Changing a nanobody against a bacterial DUF7660 domain-containing protein

The target is a bacterial DUF7660 domain-containing protein: MNPTLFELVNKVADETTFLNFLDALRKDKLANEEWANETIELFLDAAVEWGTASTNGLPYYEKPDNPWRRCAQILYMGKVYE

The starting binder is a nanobody, numbered sequentially along its chain: QVQLVESGGGLVRTGGSLRLSCAASGSVSVLFILKWYRQAPGLQREWIATIDIFGGISYASSVEGRFTGSRENEETVYLYLNNLEPEDTAVYYCEVLLPRTKRSYWGQGTQVTVSS

Folding the sequences together gives this model.
């Protein structure tokens, strides 16, 4: 059973696990037409918007201390934030 | 066009357990901020639990310790109901909030009935 992007983003702790997540995100785009943000422009817009809004945390979101995990979360939101 | 479907309700005896699920469907199916509510006949809808996109969870005091939420992935969330009492009889609803559009969507509800 292959780990989901949700599982992988939660396991990011260093450069190696971040790159593994990034590679999984890339493969997911190649295989999946149902991204909320289908273009690189929409992806970057979503990532920036959520990343900026969540800089100090949010209700129902605790910002991790680990910067690799935080960066992975921002990229994940590039796919899903809507 | 997010559609939410609750399932897992039913009839159980006092002390029993059920697992409720909330699953999203449609062209975009992400349960960003998912909240569980319940509504007993004649009562106001009651918030039970909130599960964020990364799996963080908070509970109402009335159910803490007996109910456990979990997130399987961005499209599916569970609520485990343990040590059920007749007072837990209600229709259980999930609501998802999409924070960027500020839209929320509700499921149709799933009936939980606890017999004495």
């Amino acid at each position: 059973m292959n780990p989901t992007l949700f599982e992988l983003v939660n396991k990011v702790a260093d450069e190696t696990t971040f790159l593994n997540f990034l590679d999984a995100l890339r493969k997911d785009k190649l295989a999946n037409e149902e991204w909320a943000n289908e273009t690189i422009e929409l992806f970057l817009d979503a990532a920036v918007e959520w990343g900026t809004a969540s800089t100090n945390g949010l209700p129902y979101y605790e910002k991790p201390d680990n910067p690799w995990r935080r960066c992975a979360q921002i990229l994940y939101m590039g796919k899903v934030y809507e | 066009q997010v559609q939410l479907v609750e399932s897992g309700g039913g009839l159980v005896r006092t002390g029993g357990s059920l697992r409720l699920s909330c699953a999203a469907s449609g062209s975009v199916s992400v349960l960003f901020i998912l909240k569980w509510y319940r509504q007993a006949p004649g009562l106001q809808r009651e918030w039970i639990a909130t599960i964020d996109i990364f799996g963080g969870i908070s509970y109402a005091s009335s159910v803490e310790g007996r109910f456990t939420g979990s997130r399987e992935n961005e499209e599916t969330v569970y609520l485990y109901l343990n040590n059920l009492e007749p007072e837990d009889t209600a229709v259980y609803y999930c609501e998802v909030l999409l924070p960027r559009t500020k839209r929320s969507y509700w499921g149709q509800g799933t009936q939980v009935t606890v017999s004495s």

All structures and binding effects here are model predictions, and experiments might show otherwise.

Round 1. Problem: The binder's Thr50, in CDR2, rests against Tyr60 in a target loop. What does p.Thr50Pro do? Solution: The variant is predicted to bind about as well as the starting design, which remains the parent sequence. Proline keeps the Tyr60 contact, and the binder's Asp52 now touches the target's Tyr61 and hydrogen-bonds to its backbone. The threonine hydroxyl seems dispensable.

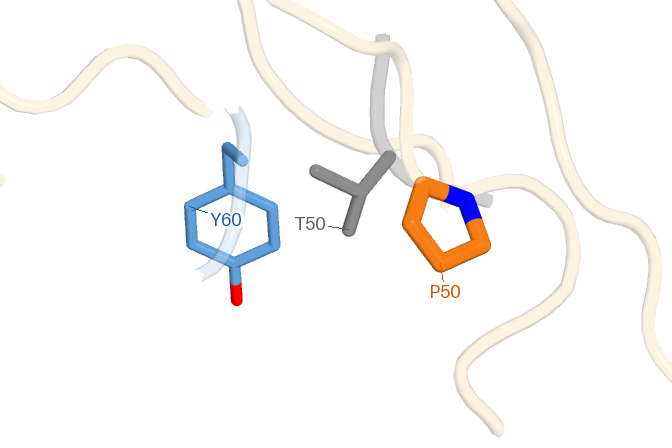
The change p.Thr50Pro beside Tyr60, with the old side chain in gray, the new one in orange and target residues in blue. These views use one predicted model apiece and draw its polar contacts as dashes; some don't hold up in repeat predictions, and the text doesn't count them.

Round 2. Problem: Gly55, also in the binder's CDR2, only grazes the target's Phe6. How does adding a charged side chain with p.Gly55Glu affect binding? Solution: Predicted binding is essentially unchanged, and the parent sequence stands. Glutamate hardly reaches Phe6 either, which suggests that the position lies at the rim of the interface.

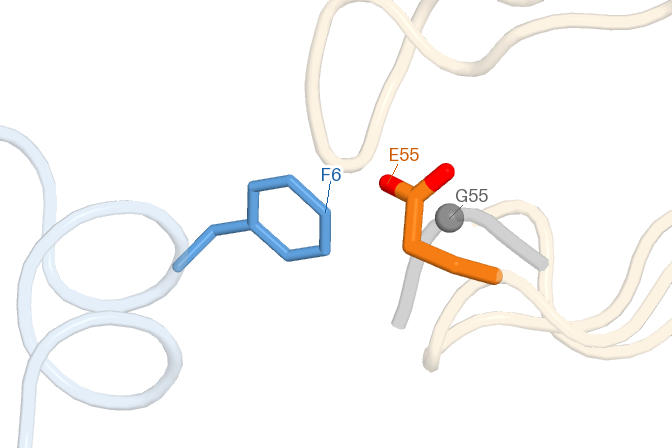
The change p.Gly55Glu near the target's Phe6.

Round 3. Problem: The binder's Arg100, in CDR3, forms salt bridges with the target's Asp45 and Glu49, lies against Ala46, Tyr81 and Glu82, and hydrogen-bonds to the backbone of Tyr81 and Glu82. What follows from p.Arg100His? Solution: This variant is predicted to bind worse and is dropped. It has no reliable modelled pose, so its contacts are unknown. Histidine is shorter and mostly uncharged at neutral pH, and probably cannot replace arginine at this acidic patch.

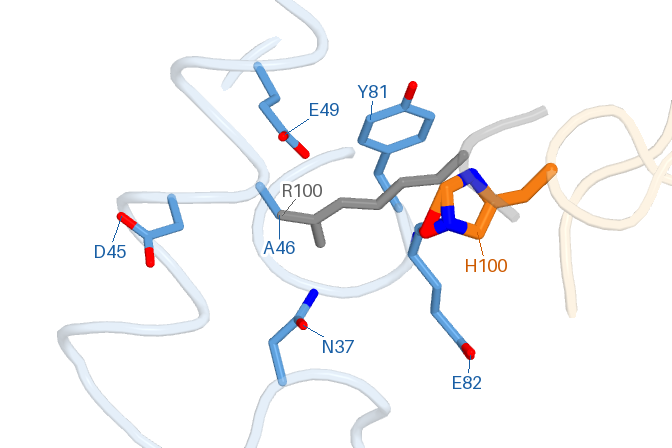
The change p.Arg100His with the target's Asp45, Glu49, Tyr81 and Glu82.

Round 4. Problem: Leu98 in the binder's CDR3 touches Glu82, the last residue of the target chain shown. Does moving the side chain's branch point with p.Leu98Ile matter? Solution: The two isomers are predicted to bind about equally, so leucine stays. Isoleucine also touches Glu82, a contact that apparently does not depend on exact shape.

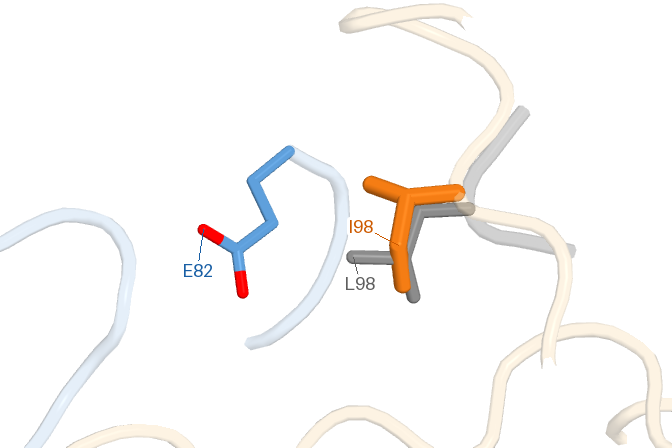
The change p.Leu98Ile beside the target's Glu82.

Round 5. Problem: Next along CDR3, the binder's Pro99 sits against the target's Tyr81. What happens when p.Pro99Val removes its ring? Solution: Binding is predicted to stay much the same, and the change is not kept. The pose moves, however, leaving valine off Tyr81 and just brushing the target's Tyr60. The binder's Leu31, Asp52 and Ile53 gain contacts while Val28, Leu98 and Arg100 lose some, and these may offset one another.

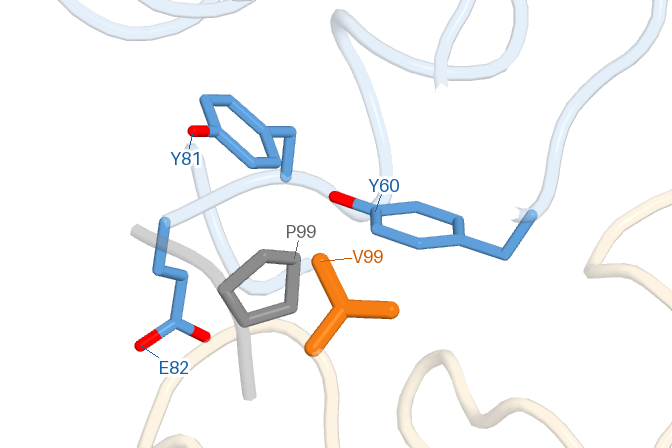
The change p.Pro99Val with the target's Tyr60, Tyr81 and Glu82.

Round 6. Problem: The binder's Phe54, in CDR2, nestles among the target's Val9, Trp50, Tyr61, Gln73, Tyr76 and Met77. How does p.Phe54Lys fare? Solution: With lysine, the nanobody is predicted to bind worse, so phenylalanine stays. The variant cannot be placed on the target with confidence. A likely cause is the exchange of a nonpolar ring for a charge in a largely hydrophobic pocket.

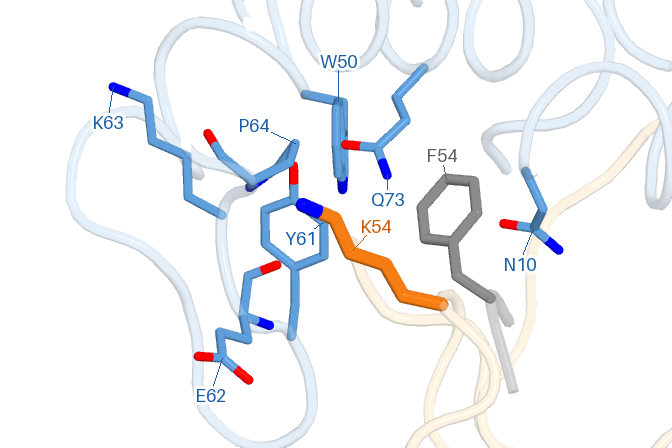
The change p.Phe54Lys, laid onto the parent sequence's pose, with the target's Trp50, Tyr61 and Gln73.

Round 7. Problem: Arginine's flat guanidinium group can stack on aromatic rings, such as the target's Trp50, Tyr61 and Tyr76 around the binder's Phe54. What does p.Phe54Arg do? Solution: It too is predicted to bind worse than the parent sequence and is set aside. Again the pose is uncertain. Any stacking presumably fails to repay the cost of taking a charge out of water.

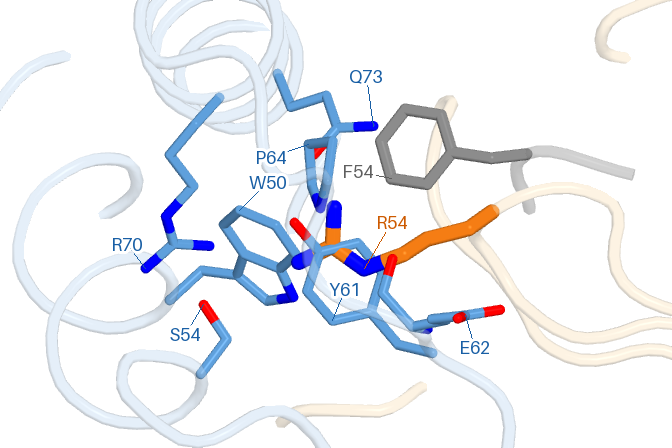
The change p.Phe54Arg, laid onto the parent sequence's pose, with the target's Trp50, Tyr61, Glu62 and Gln73.

Round 8. Problem: In CDR1, the binder's Phe32 lies on the target's Met77, Val80 and Tyr81. What comes of enlarging its ring system with p.Phe32Trp? Solution: The prediction is for similar binding, and the parent sequence is retained. Tryptophan meets the same residues, while the binder's Val28 loses touch with the target's Ala36. The extra bulk seems to fit without adding anything useful.

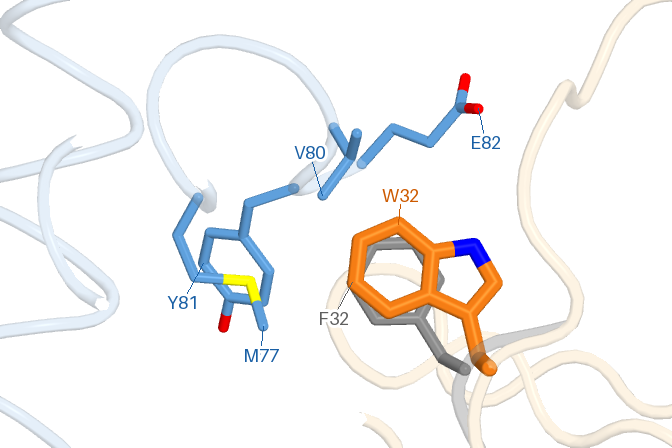
The change p.Phe32Trp against the target's Met77, Val80 and Tyr81.

Round 9. Problem: The binder's Gly55, in faint contact with the target's Phe6, allows CDR2 great backbone freedom. What if p.Gly55Pro restricts it? Solution: This variant is predicted to bind neither better nor worse, and glycine stays. Proline skims the target's Tyr60, while the binder's Val28 and Ile53 lose the target's Ala36 and Met77, respectively. Together with the glutamate result, this points to a tolerant position.

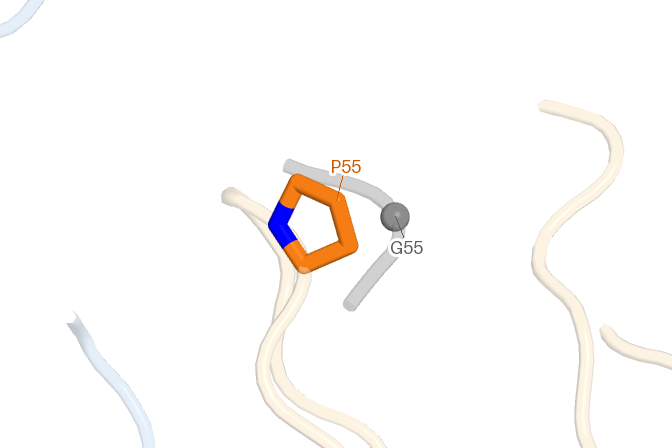
The change p.Gly55Pro in the binder's CDR2.

Round 10. Problem: Consider again the binder's Phe54, surrounded by the target's Trp50, Met77 and their neighbours. What does a negative charge do there, with p.Phe54Asp? Solution: Aspartate is predicted to bind worse and is not adopted. No dependable pose emerges. Since both signs of charge fare poorly, the pocket probably favors nonpolar bulk.

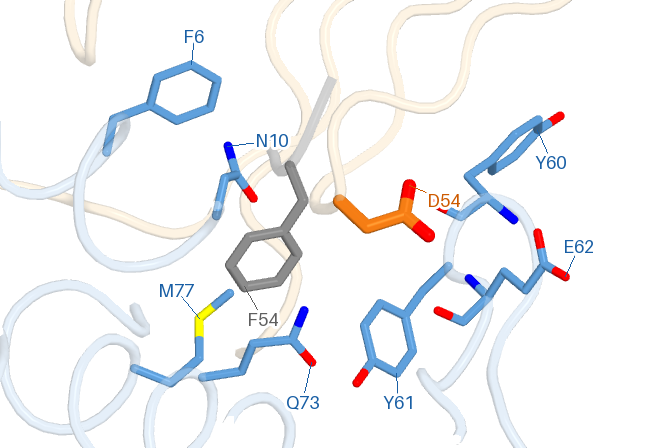
The change p.Phe54Asp, laid onto the parent sequence's pose, with the target's Phe6, Tyr61, Gln73 and Met77.

Round 11. Problem: Serine is small and uncharged. How does p.Phe54Ser do in place of the binder ring that touches the target's Val9, Trp50 and Met77? Solution: The variant is predicted to bind worse, and Phe54 remains. Its placement is also unresolved. Charge alone therefore cannot explain this position, and loss of the large hydrophobic ring is the likely common cause.

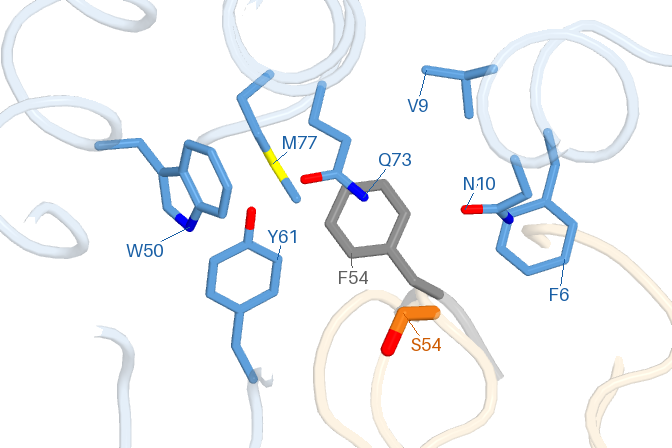
The change p.Phe54Ser with the target's Val9, Trp50, Tyr61 and Met77.

Round 12. Problem: Asp52 in the binder's CDR2 leans on the target's Tyr60. What happens when p.Asp52Gly removes its side chain? Solution: The variant is predicted to bind far better and becomes the parent sequence. Gly52 scarcely touches Tyr60, the binder's Phe54 trades the target's Val9 for Phe6, and the binder's Val28 leaves the target's Ala36. These contacts do not explain so large a gain. Glycine may relieve crowding by the tyrosine ring or let CDR2 bend more comfortably.

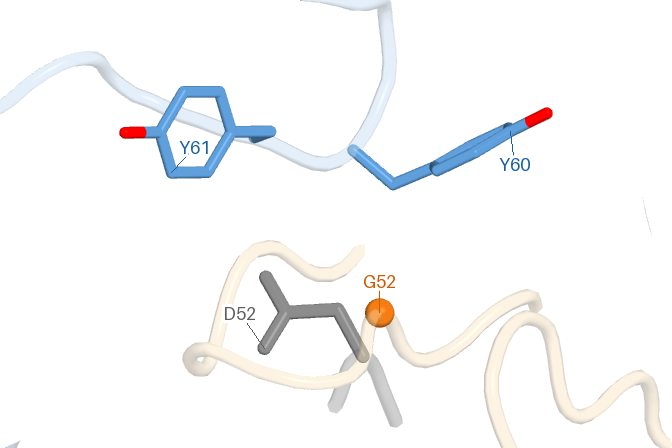
The change p.Asp52Gly beside the target's Tyr60 and Tyr61.

Round 13. Problem: The binder's Thr101, in CDR3, makes only glancing contact with the target's acidic Glu82. What does p.Thr101Arg bring? Solution: It is predicted to bind about as well as the new parent sequence, so threonine stays. Arginine does lie against Glu82, with a salt bridge and a hydrogen bond between their backbones. An ion pair at a chain end may have too much competition from water to add much.

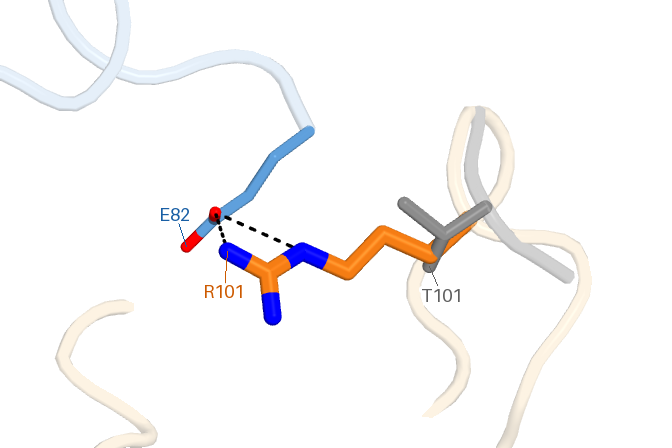
The change p.Thr101Arg beside the target's Glu82.

Round 14. Problem: The binder's Pro99 still rests on the target's Tyr81. What is the effect of p.Pro99Ile, now with Gly52 in place? Solution: Isoleucine is predicted to bind far worse and is discarded. It finds no stable contact, and the pose shifts. The binder's Phe32 comes off the target's Met77, Val80 and Tyr81, while the binder's Leu31 moves onto Met77 and Val80 and its Phe54 regains Val9. Valine also moved the pose, so proline may help position the binder. Why only isoleucine is costly is unclear, as both size and parent sequence differ.

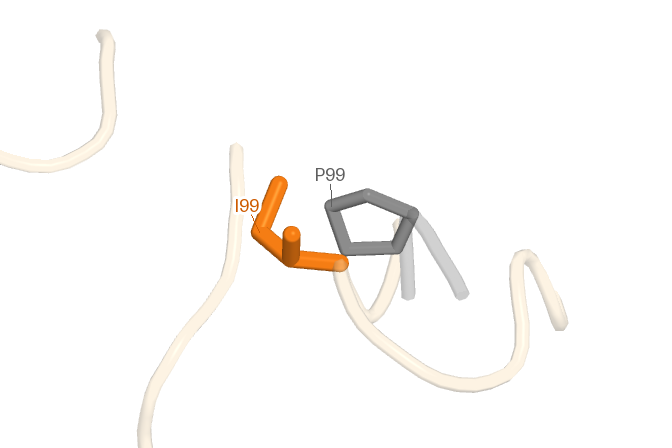
The change p.Pro99Ile, with the parent sequence laid onto the new pose.

Round 15. Problem: The binder's Phe32 now covers the target's Met77, Val80, Tyr81 and Glu82. How does the smaller, aliphatic side chain of p.Phe32Leu compare? Solution: This design is predicted to bind far better, and it takes over as the parent sequence. Leucine touches the same residues. Elsewhere the binder's Ser58 reaches the target's Pro59, its Glu74 meets Tyr76, and its Phe54 returns from Phe6 to Val9. As tryptophan brought no gain, a compact hydrophobic side chain may let the surfaces settle together better than an aromatic one.

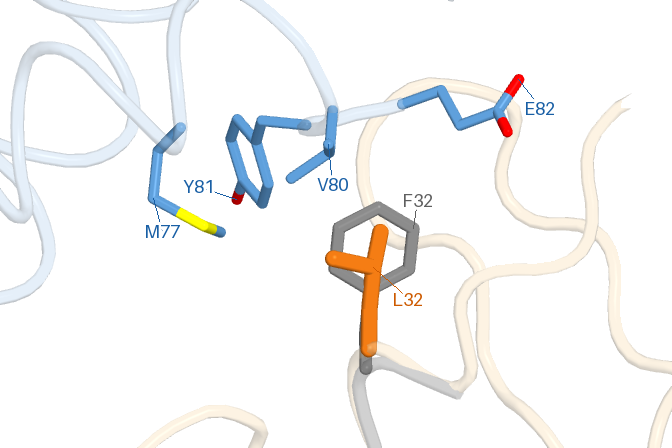
The change p.Phe32Leu against the target's Met77, Val80, Tyr81 and Glu82.

Round 16. Problem: The binder's Gly52 has little contact with the target's Tyr60. What does a long, neutral side chain do there, with p.Gly52Gln? Solution: The variant is predicted to bind far worse, so glycine is kept. Glutamine and the binder's Ser58 both meet Tyr60, but the binder's Leu32, Ile33 and Ile53 lose the target's Val80, Tyr60 and Met77, respectively. Glycine outdoes both aspartate and glutamine, which suggests that a side chain here obstructs the fit regardless of charge.

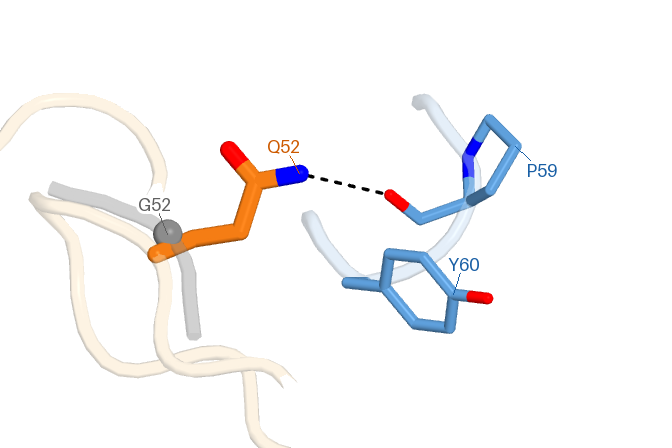
The change p.Gly52Gln with the target's Pro59 and Tyr60.

Round 17. Problem: The binder's Arg100 now hydrogen-bonds to the target's Asn37, as well as pairing with Asp45 and Glu49 and touching Ala46, Tyr81 and Glu82. What results from p.Arg100Thr? Solution: Threonine is predicted to bind far worse, and the parent sequence holds. It retains only Glu82, including backbone hydrogen bonds, and the binder's Leu32, Ile53 and Ser58 also lose contacts. As with histidine, the missing reach and positive charge are the probable cause.

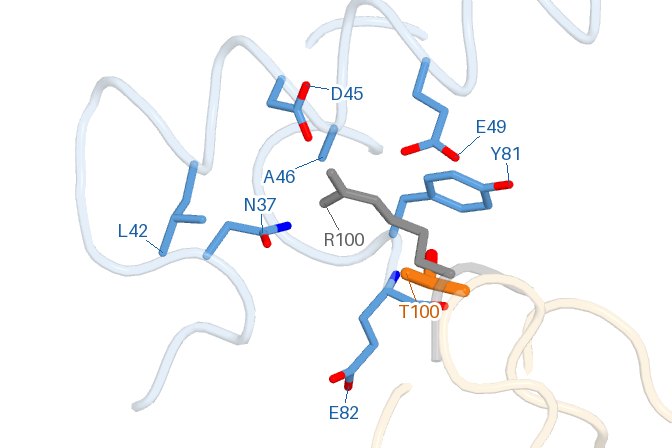
The change p.Arg100Thr with the target's Asn37, Asp45, Glu49, Tyr81 and Glu82.

Round 18. Problem: Ile57 in the binder's CDR2 lightly brushes the target's Pro59 and Tyr60. What does p.Ile57Glu do? Solution: The variant is predicted to bind worse, so isoleucine stays. Glutamate just reaches Pro59, while the binder's Ile53 and Ser58 lose the target's Met77 and Pro59, respectively. Isoleucine may support the shape of CDR2, though its slight contacts leave the reason uncertain.

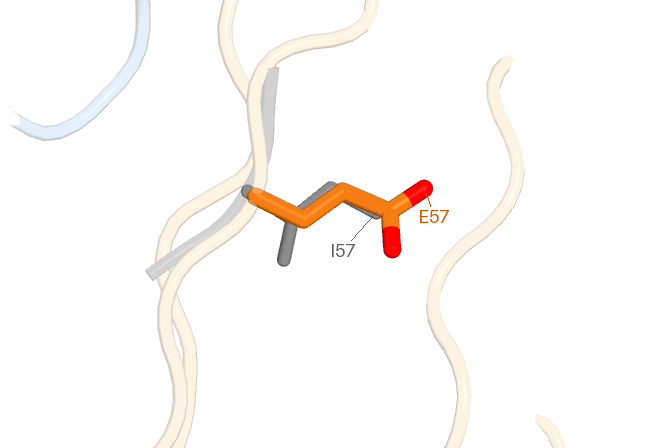
The change p.Ile57Glu in the binder's CDR2.

The best design carries p.Phe32Leu and p.Asp52Gly. It has a confidently modelled interface and is predicted to bind far better than the starting nanobody.

Its sequence is: QVQLVESGGGLVRTGGSLRLSCAASGSVSVLLILKWYRQAPGLQREWIATIGIFGGISYASSVEGRFTGSRENEETVYLYLNNLEPEDTAVYYCEVLLPRTKRSYWGQGTQVTVSS

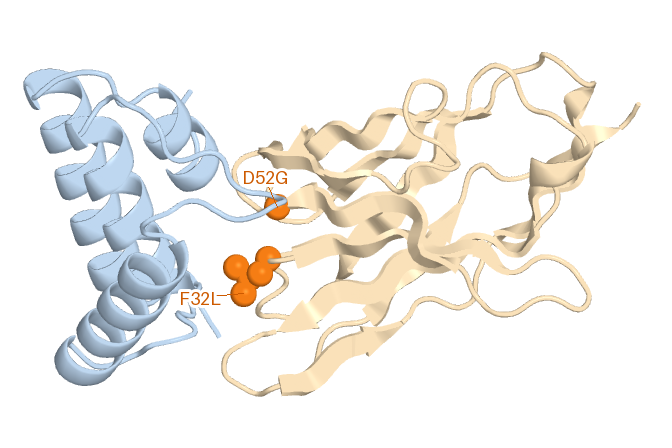
The final complex, with the target in pale blue, the binder in pale orange and the side chains that differ from the start as orange spheres.

What does this target want from a binder? The predictions favor two anchors. One is a large hydrophobic ring at binder position 54, in the pocket formed by the target's Val9, Trp50, Tyr61, Gln73, Tyr76 and Met77. The other is a long, positive side chain at binder position 100, reaching the target's Asp45 and Glu49.

Around these anchors, the predictions favor a compact hydrophobic leucine at binder position 32, over the target's Met77, Val80 and Tyr81, and glycine at position 52, beside the target's Tyr60. Proline at binder position 99 and isoleucine at 57 appear worth keeping, while positions 50, 55, 98 and 101 tolerate the changes tried without predicted benefit.

In the binder, the predictions argue against charged or small polar residues at 54, shorter and neutral residues at 100, polar side chains at 52, isoleucine at 99 and glutamate at 57. Here the large predicted gains come from making side chains smaller, and a new contact alone is no promise of better binding.